# Substitutions in a minibinder for a PF01863 domain protein

The target is a PF01863 domain protein from Selenomonas sp. CM52.

Target sequence: MKFGRGCNIVLRDGSRLILSLKAQEAESSPAEREALLNEWYRRELARAVPPLLARAETIVGKSAAEWRIKNMKTKWGTCNIRARRIWLNLQLAKYPSACLEYIIIHELTHLWERYHNAHFKSLMDKFCPDWRERKKIINTPLGD

Starting binder: GDDDDDDDDDEADKELMRHIMIRFLSENLDSLLDIAAKERSLAYQKPVQGYIMYVNVRLDKDNIYTIILSLKKIQ

Computed backbone of the complex, before any changes:
């Protein structure tokens, strides 16, 4: 049996996850093992974001010129308003897709309102009515 | 609009199961691989969010680690 570099993860029947990894690649430090899993998260987000972004752009009425994925320490996303570029945290791969959708809508909403003021919140109430519940989910620590 | 919410229930369950398994993997990968390196295999189960999760980890003779997570609804 031949495996490529990195871990191979397969989801079957919606209820089964199978990870395969060569021992040589798993002999490394915990940080290197984490990096292998982060590569898989990146692929999963890259697949998940386009349809959610397209939907969010229709809801919000503004479009991103660019989006990227980054492993962030303190933020779930950012928006450069002038460049119309959004960054999404790699760690969002660990959460339900509704949380990813909320963050995408949140960052797109900055194209209407820079600050987290009453106007921004009123826009979020319109674009994502349950955004406060989704925010609570992603603010719950995953555990480290 | 159309009313086809029976597919939505199946997709919601699959989304939740996916989330549970990915979170567990992210929190436990290092420890599961360390155990398999020492013991060659480990199997156990635990309840989580309305499911029983079966956890199987092994290091086979071809030097491949395998982790299998399976969820089954408790009811």
């Amino acid at each position: 049996m031949k495996f490529g570099r990195g871990c191979n993860i397969v989801l079957r029947d919606g209820s089964r996850l199978i990870l395969s990894l060569k021992a040589q690649e798993a002999e490394s430090s915990p940080a290197e093992r984490e990096a292998l899993l982060n590569e898989w998260y990146r692929r999963e987000l890259a697949r998940a974001v386009p349809p959610l972004l397209a939907r969010a752009e229709t809801i919000v009425g503004k479009s991103a010129a660019e989006w990227r994925i980054k492993n962030m320490k303190t933020k779930w996303g950012t928006c450069n308003i002038r460049a119309r570029r959004i960054w999404l945290n790699l760690q969002l791969a660990k959460y339900p897709s509704a949380c990813l959708e909320y963050i995408i809508i949140h960052e797109l909403t900055h194209l209407w309102e820079r600050y987290h003021n009453a106007h921004f919140k009123s826009l979020m109430d319109k674009f994502c009515p349950d955004w406060r519940e989704r925010k609570k989910i992603i603010n719950t620590p995953l555990g480290d | 609009g159309d009313d086809d919410d029976d597919d939505d229930d199946d997709e919601a369950d699959k989304e939740l199961m996916r989330h549970i398994m990915i979170r567990f993997l992210s929190e436990n990968l290092d420890s599961l691989l360390d155990i398999a390196a020492k013991e060659r295999s480990l199997a156990y189960q635990k309840p989580v969010q309305g499911y029983i999760m079966y956890v199987n980890v092994r290091l086979d003779k071809d030097n491949i680690y395998t982790i299998i997570l399976s969820l089954k609804k408790i009811q």

All structures and binding outcomes described here are computed predictions, not measurements.

1. The first round changes Asp34 to Ala in the binder's helix, and the variant is predicted to bind about as well as the starting design. Asp34 forms a salt bridge with target Arg33, whereas Ala makes no steady contact, and binder Asp30 and Leu33 also lose some packing. The bridge seems dispensable, perhaps because Asp30 pairs with the same arginine. The starting design remains the running best.

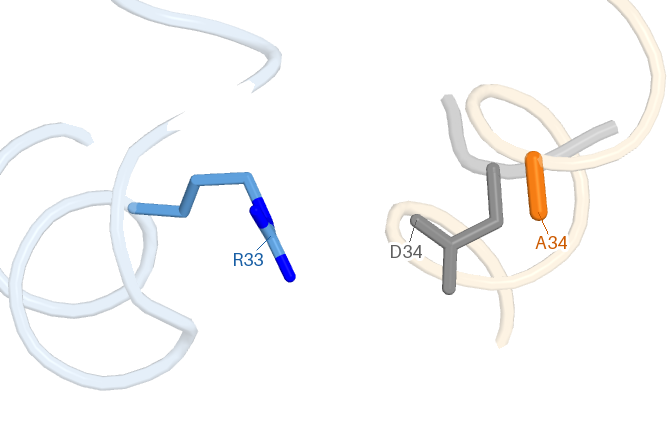
Asp34 to Ala beside target Arg33, with the old side chain gray, the new one orange and target residues blue. The close-ups each come from a single predicted structure, whose polar contacts are dashed; only those that persist from model to model count as bonds in the text.

2. Ala37 to Lys, farther along the helix, is predicted to bind better and becomes the running best. Ala has no steady partner, but the longer Lys packs against target Glu27, whose charge it complements. Binder Tyr65 also gains packing and a hydrogen bond with Glu27, and binder Leu33 meets target Leu21. The benefit may come from this whole cluster.

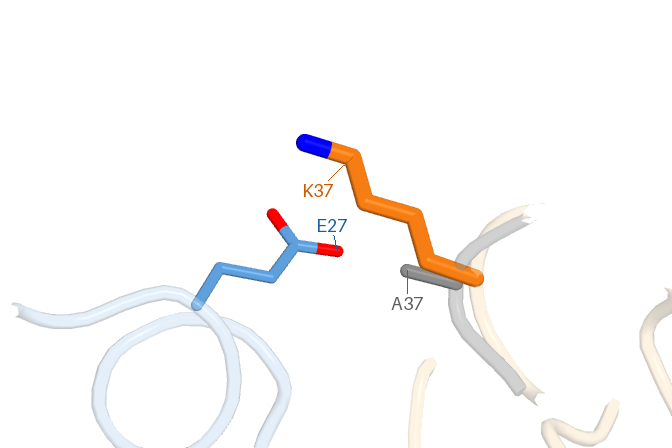
Ala37 to Lys, with target Glu27.

3. With Ser70 to Gly in the binder's third strand, the design is predicted to bind worse, so Ser stays. Both residues only graze target Ser15 and Arg16, though binder Leu29 loses contact with target Arg33. The local contacts do not explain the result; one possibility is that flexible Gly weakens the strand where it pairs with the target.

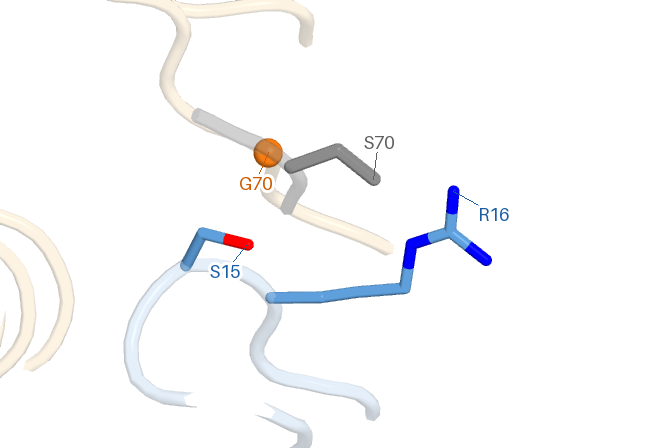
Ser70 to Gly, with target Ser15 and Arg16.

4. Asn63 to Gly, at the start of that strand, gives a design predicted to bind better, and it takes over as the running best. The backbone hydrogen bond to target Ala23 persists, and neighbouring binder Ile64 gains packing against target Lys22. Gly permits backbone angles that other residues resist, which may help the end of the strand settle against the target.

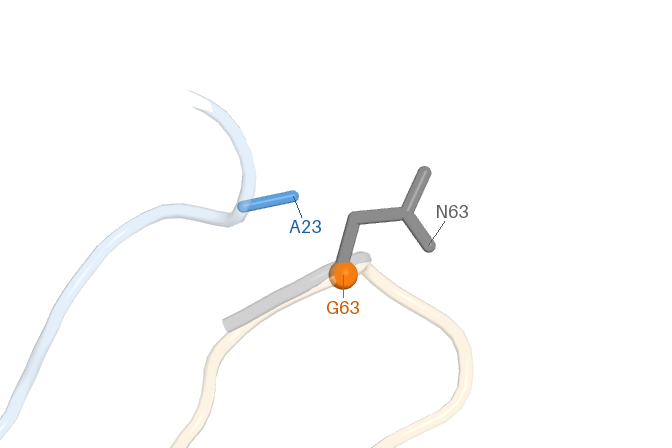
Asn63 to Gly, with target Ala23.

5. This round combines Met17 to Val and Arg18 to Gly in the helix, and the pair is predicted to bind worse. Val keeps Met's contacts with target Gly14 and Ser15. Gly18 makes a backbone hydrogen bond to Gly14 but gives up Arg's packing on target Leu11, salt bridge with Glu44 and hydrogen bond to the Ala93 backbone. Those losses plausibly outweigh gains elsewhere, although the two effects cannot be separated. Neither substitution is kept.

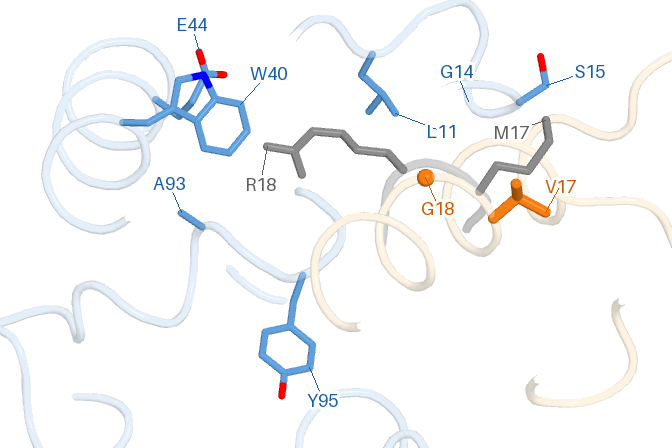
Arg18 to Gly and Met17 to Val, with target Leu11, Gly14, Ser15, Glu44 and Ala93.

6. Ser26 to Val in the helix is predicted to bind much worse than the running best and is dropped. Ser lies lightly against target Leu37, Tyr41 and Lys94. Val packs on Tyr41, but binder Arg18, Ile22 and Leu29 lose contacts with target Ala93, Lys94 and Arg33, respectively. A nonpolar side chain that branches close to the backbone may sit poorly beside the tyrosine hydroxyl and lysine charge.

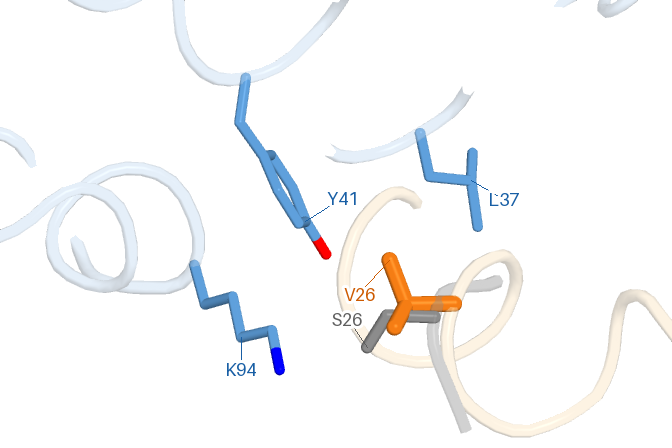
Ser26 to Val, with target Leu37, Tyr41 and Lys94.

7. When Met21 to Leu is tried in the helix, the binder is predicted to bind worse, and Met is retained. Both side chains pack along target Ser15, Arg16 and Leu17, yet binder Lys14 loses contact with target Gly14, and binder Leu69 with target Leu17. Hydrophobicity alone is apparently not enough: the slender, flexible Met may fit with less disturbance to its neighbours.

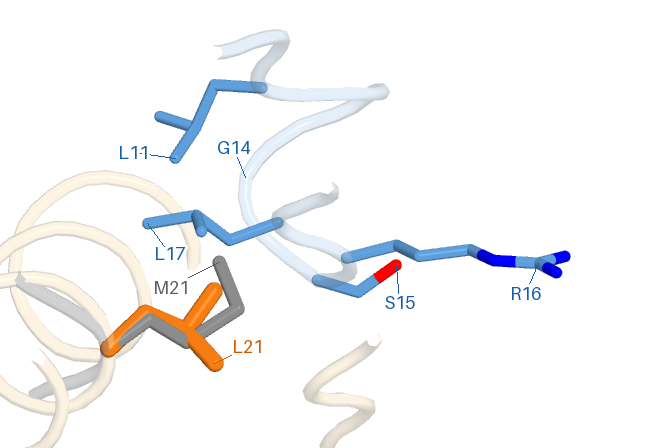
Met21 to Leu, with the target's Leu11 and Gly14 through Leu17.

8. Tyr65 to Met, in the third strand, is predicted to bind far worse and is discarded. Met preserves the backbone hydrogen bond to target Leu21 and the packing on Ala26, but loses the packing on Ala23 and Glu27 and the hydrogen bond to Glu27. The salt bridge from binder Asp34 to target Arg33 also disappears. Tyr probably suits this site by offering both a broad ring and a hydroxyl.

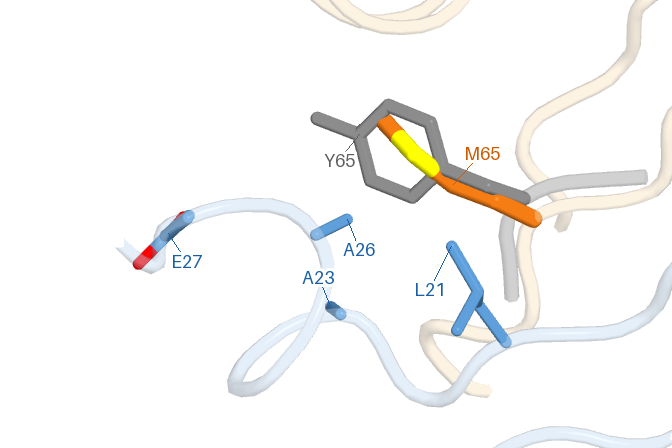
Tyr65 to Met, with target Leu21, Ala23, Ala26 and Glu27.

9. Met21 to Phe and Ile22 to Met enter the helix together; the result is predicted to bind worse, and the running best stands. Phe keeps Met21's partners and adds target Leu11. Met22 retains target Trp40 and trades Lys94 for Tyr41, Glu44 and Ala93. Binder Arg18 and Leu29 lose contacts with target Ala93 and Arg33, while other contacts form. Broader contact need not mean a better fit, though neither substitution can be blamed alone.

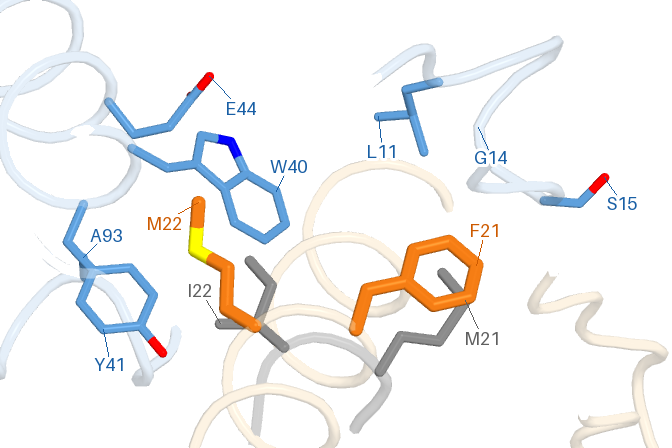
Met21 to Phe and Ile22 to Met, with target Leu11, Ser15, Trp40, Tyr41, Glu44 and Ala93.

10. On its own, Met17 to Ile is predicted to bind worse and is not adopted. Met touches target Gly14 and Ser15, while Ile touches only Ser15. Binder Lys14 also loses Gly14, and binder Arg18 its hydrogen bond to target Ala93. Like the Val of round 5, Ile branches near the backbone, which may suit this helical position less than Met's long chain.

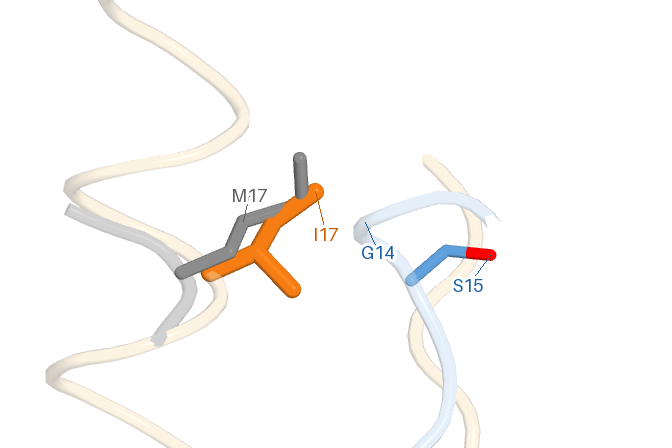
Met17 to Ile, with target Gly14 and Ser15.

11. Met21 to Glu is predicted to bind much worse, leaving the running best unchanged. The variant cannot be placed reliably on the target, so its contacts are unknown. Met packs against target Ser15, Arg16 and Leu17, and a carboxylate there would probably pay heavily for shedding water beside the leucine.

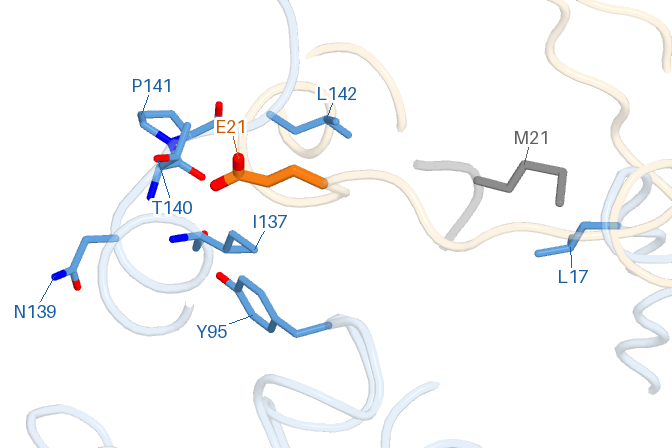
Met21 to Glu laid onto the earlier design's pose, with target Leu17, Tyr95, Ile137 and Asn139 through Leu142.

12. Leu69 to Phe, in the third strand, is predicted to bind about equally well, so Leu stays. Either residue packs on target Leu17 and hydrogen-bonds to it through the backbone, although with Phe, binder Met17 loses contact with target Gly14. The site seems to accept a larger hydrophobic side chain without rewarding it.

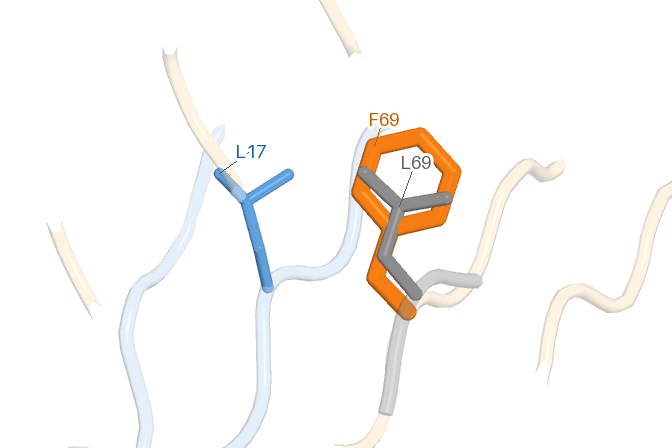
Leu69 to Phe, with target Leu17.

13. Ser26 to Asp in the helix accompanies Val48 to Ile in the first strand. The combination is predicted to bind better and becomes the running best. Where Ser only brushes the target, Asp packs on Leu37 and Lys94, hydrogen-bonds to Tyr41 and forms a salt bridge with Lys94, polar pairings unavailable to Val in round 6. Ile48 turns a faint contact with target Leu142 into packing. Binder Ile22 also gains target Tyr41, and binder Arg23 reaches target Thr140 and Pro141. Either substitution, or both, may be responsible.

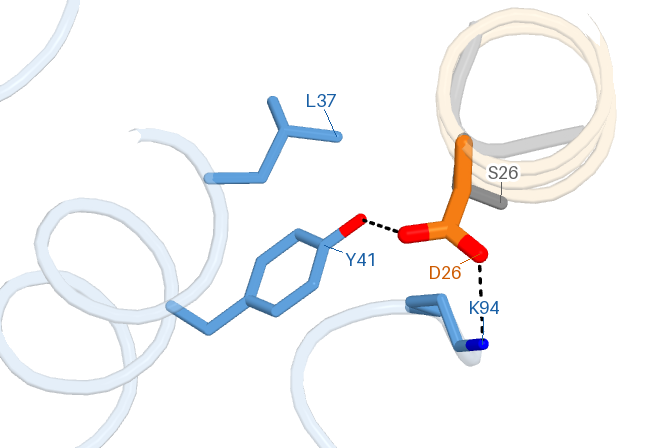
Ser26 to Asp, with target Leu37, Tyr41 and Lys94.

14. A variant carrying Phe24 to Val and Leu33 to Met, both helical, is predicted to bind worse and is set aside. Phe and Val alike scarcely reach target Leu142. Met33 keeps Leu's packing on target Leu21 and Arg33 but loses Ala26. Binder Arg23 releases target Thr140 and Pro141, and binder Lys37 releases target Glu27. This wider loosening may explain the decline, but it cannot be assigned to one substitution.

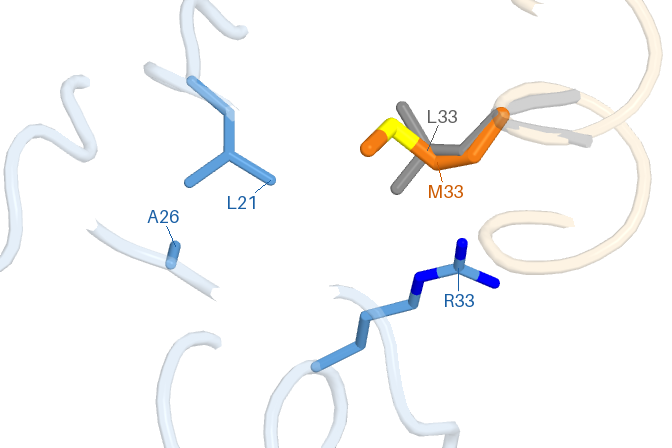
Leu33 to Met, with target Leu21, Ala26 and Arg33.

15. After Asp5 to Leu and Asp13 to Glu, early in the helix, the design is predicted to bind much as before, and neither is carried forward. Neither position has a steady target contact before or after, which probably explains the indifference. Binder Arg23 loses its packing on target Pro141 at no evident cost.

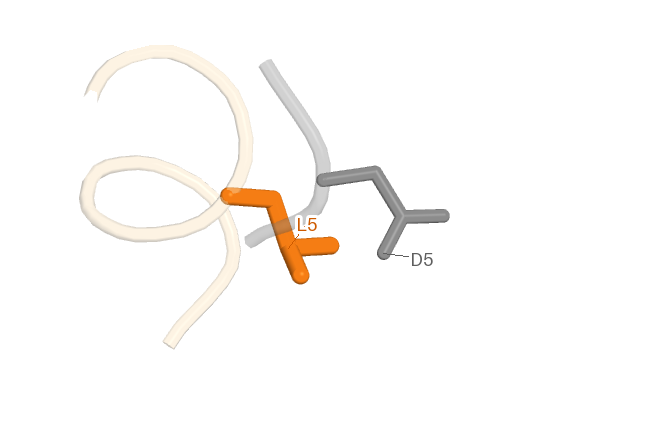
Asp5 to Leu, with the old binder laid onto the new pose and no target residue near enough to draw.

16. Glu15 to Asp in the helix leaves predicted binding essentially unchanged, so Glu remains. The shorter Asp keeps the hydrogen bond to the backbone of target Ser97, adds one to its side chain and packs on Pro96. Meanwhile, binder Arg23 loses target Thr140 and Pro141. The gains and losses may simply cancel.

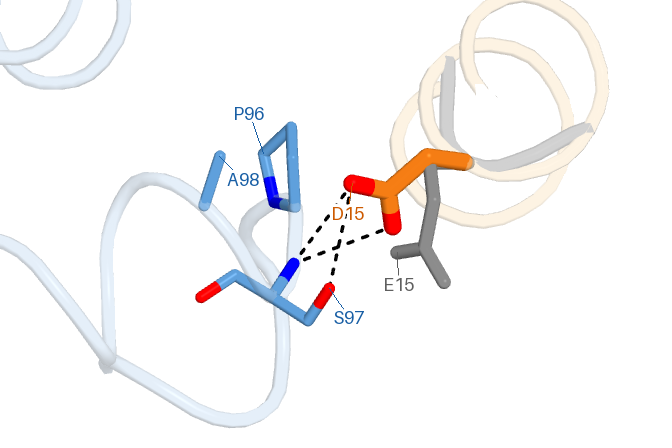
Glu15 to Asp, with target Pro96, Ser97 and Ala98.

17. Ile20 to Ala, also in the helix, is predicted to bind worse, and Ile is kept. Ile packs on target Leu142, whereas Ala makes no steady contact. Binder Gln49 loses its hydrogen bond to the Leu142 backbone, and binder Arg23 its packing on target Pro141. A bulky hydrophobic residue here appears to help hold the target's C-terminal tail.

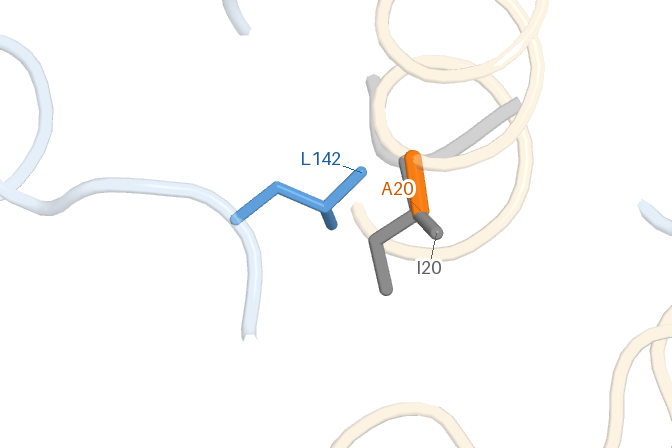
Ile20 to Ala, with target Leu142.

The best design overall comes from round 13. It carries Ala37 to Lys, Asn63 to Gly, Ser26 to Asp and Val48 to Ile, has a confidently modelled interface, and is predicted to bind far better than the starting design.

Final binder: GDDDDDDDDDEADKELMRHIMIRFLDENLDSLLDIAKKERSLAYQKPIQGYIMYVNVRLDKDGIYTIILSLKKIQ

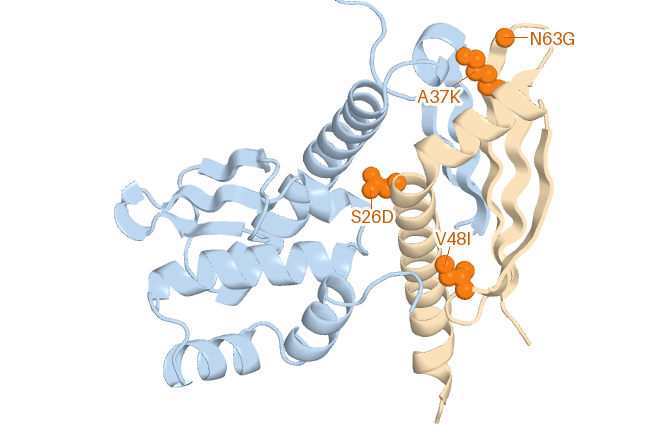
The whole final complex, with the target pale blue, the binder pale orange and side chains that differ from the start as orange spheres.

The predictions favor a binder that pairs a strand with the target's backbone from Ser15 to Ala23 and lays a helix alongside. In the strand, they favor Gly at 63, Tyr at 65 facing target Glu27, Leu or Phe at 69, and Ser over Gly at 70. In the helix, they favor flexible Met at 17 and 21, a sizeable hydrophobic residue at 20 against target Leu142, and Lys at 37 beside target Glu27.

Evidence from paired substitutions is less certain, but supports binder Arg18 facing target Glu44, binder Asp26 facing target Tyr41 and Lys94, and binder Ile48 against target Leu142, along with keeping Ile22, Phe24 and Leu33 in the binder. The changes tried at binder positions 5, 13, 15 and 34 make little difference. The substitutions most strongly disfavored are a negative charge at 21, Val at 26 and Met in place of the tyrosine at 65.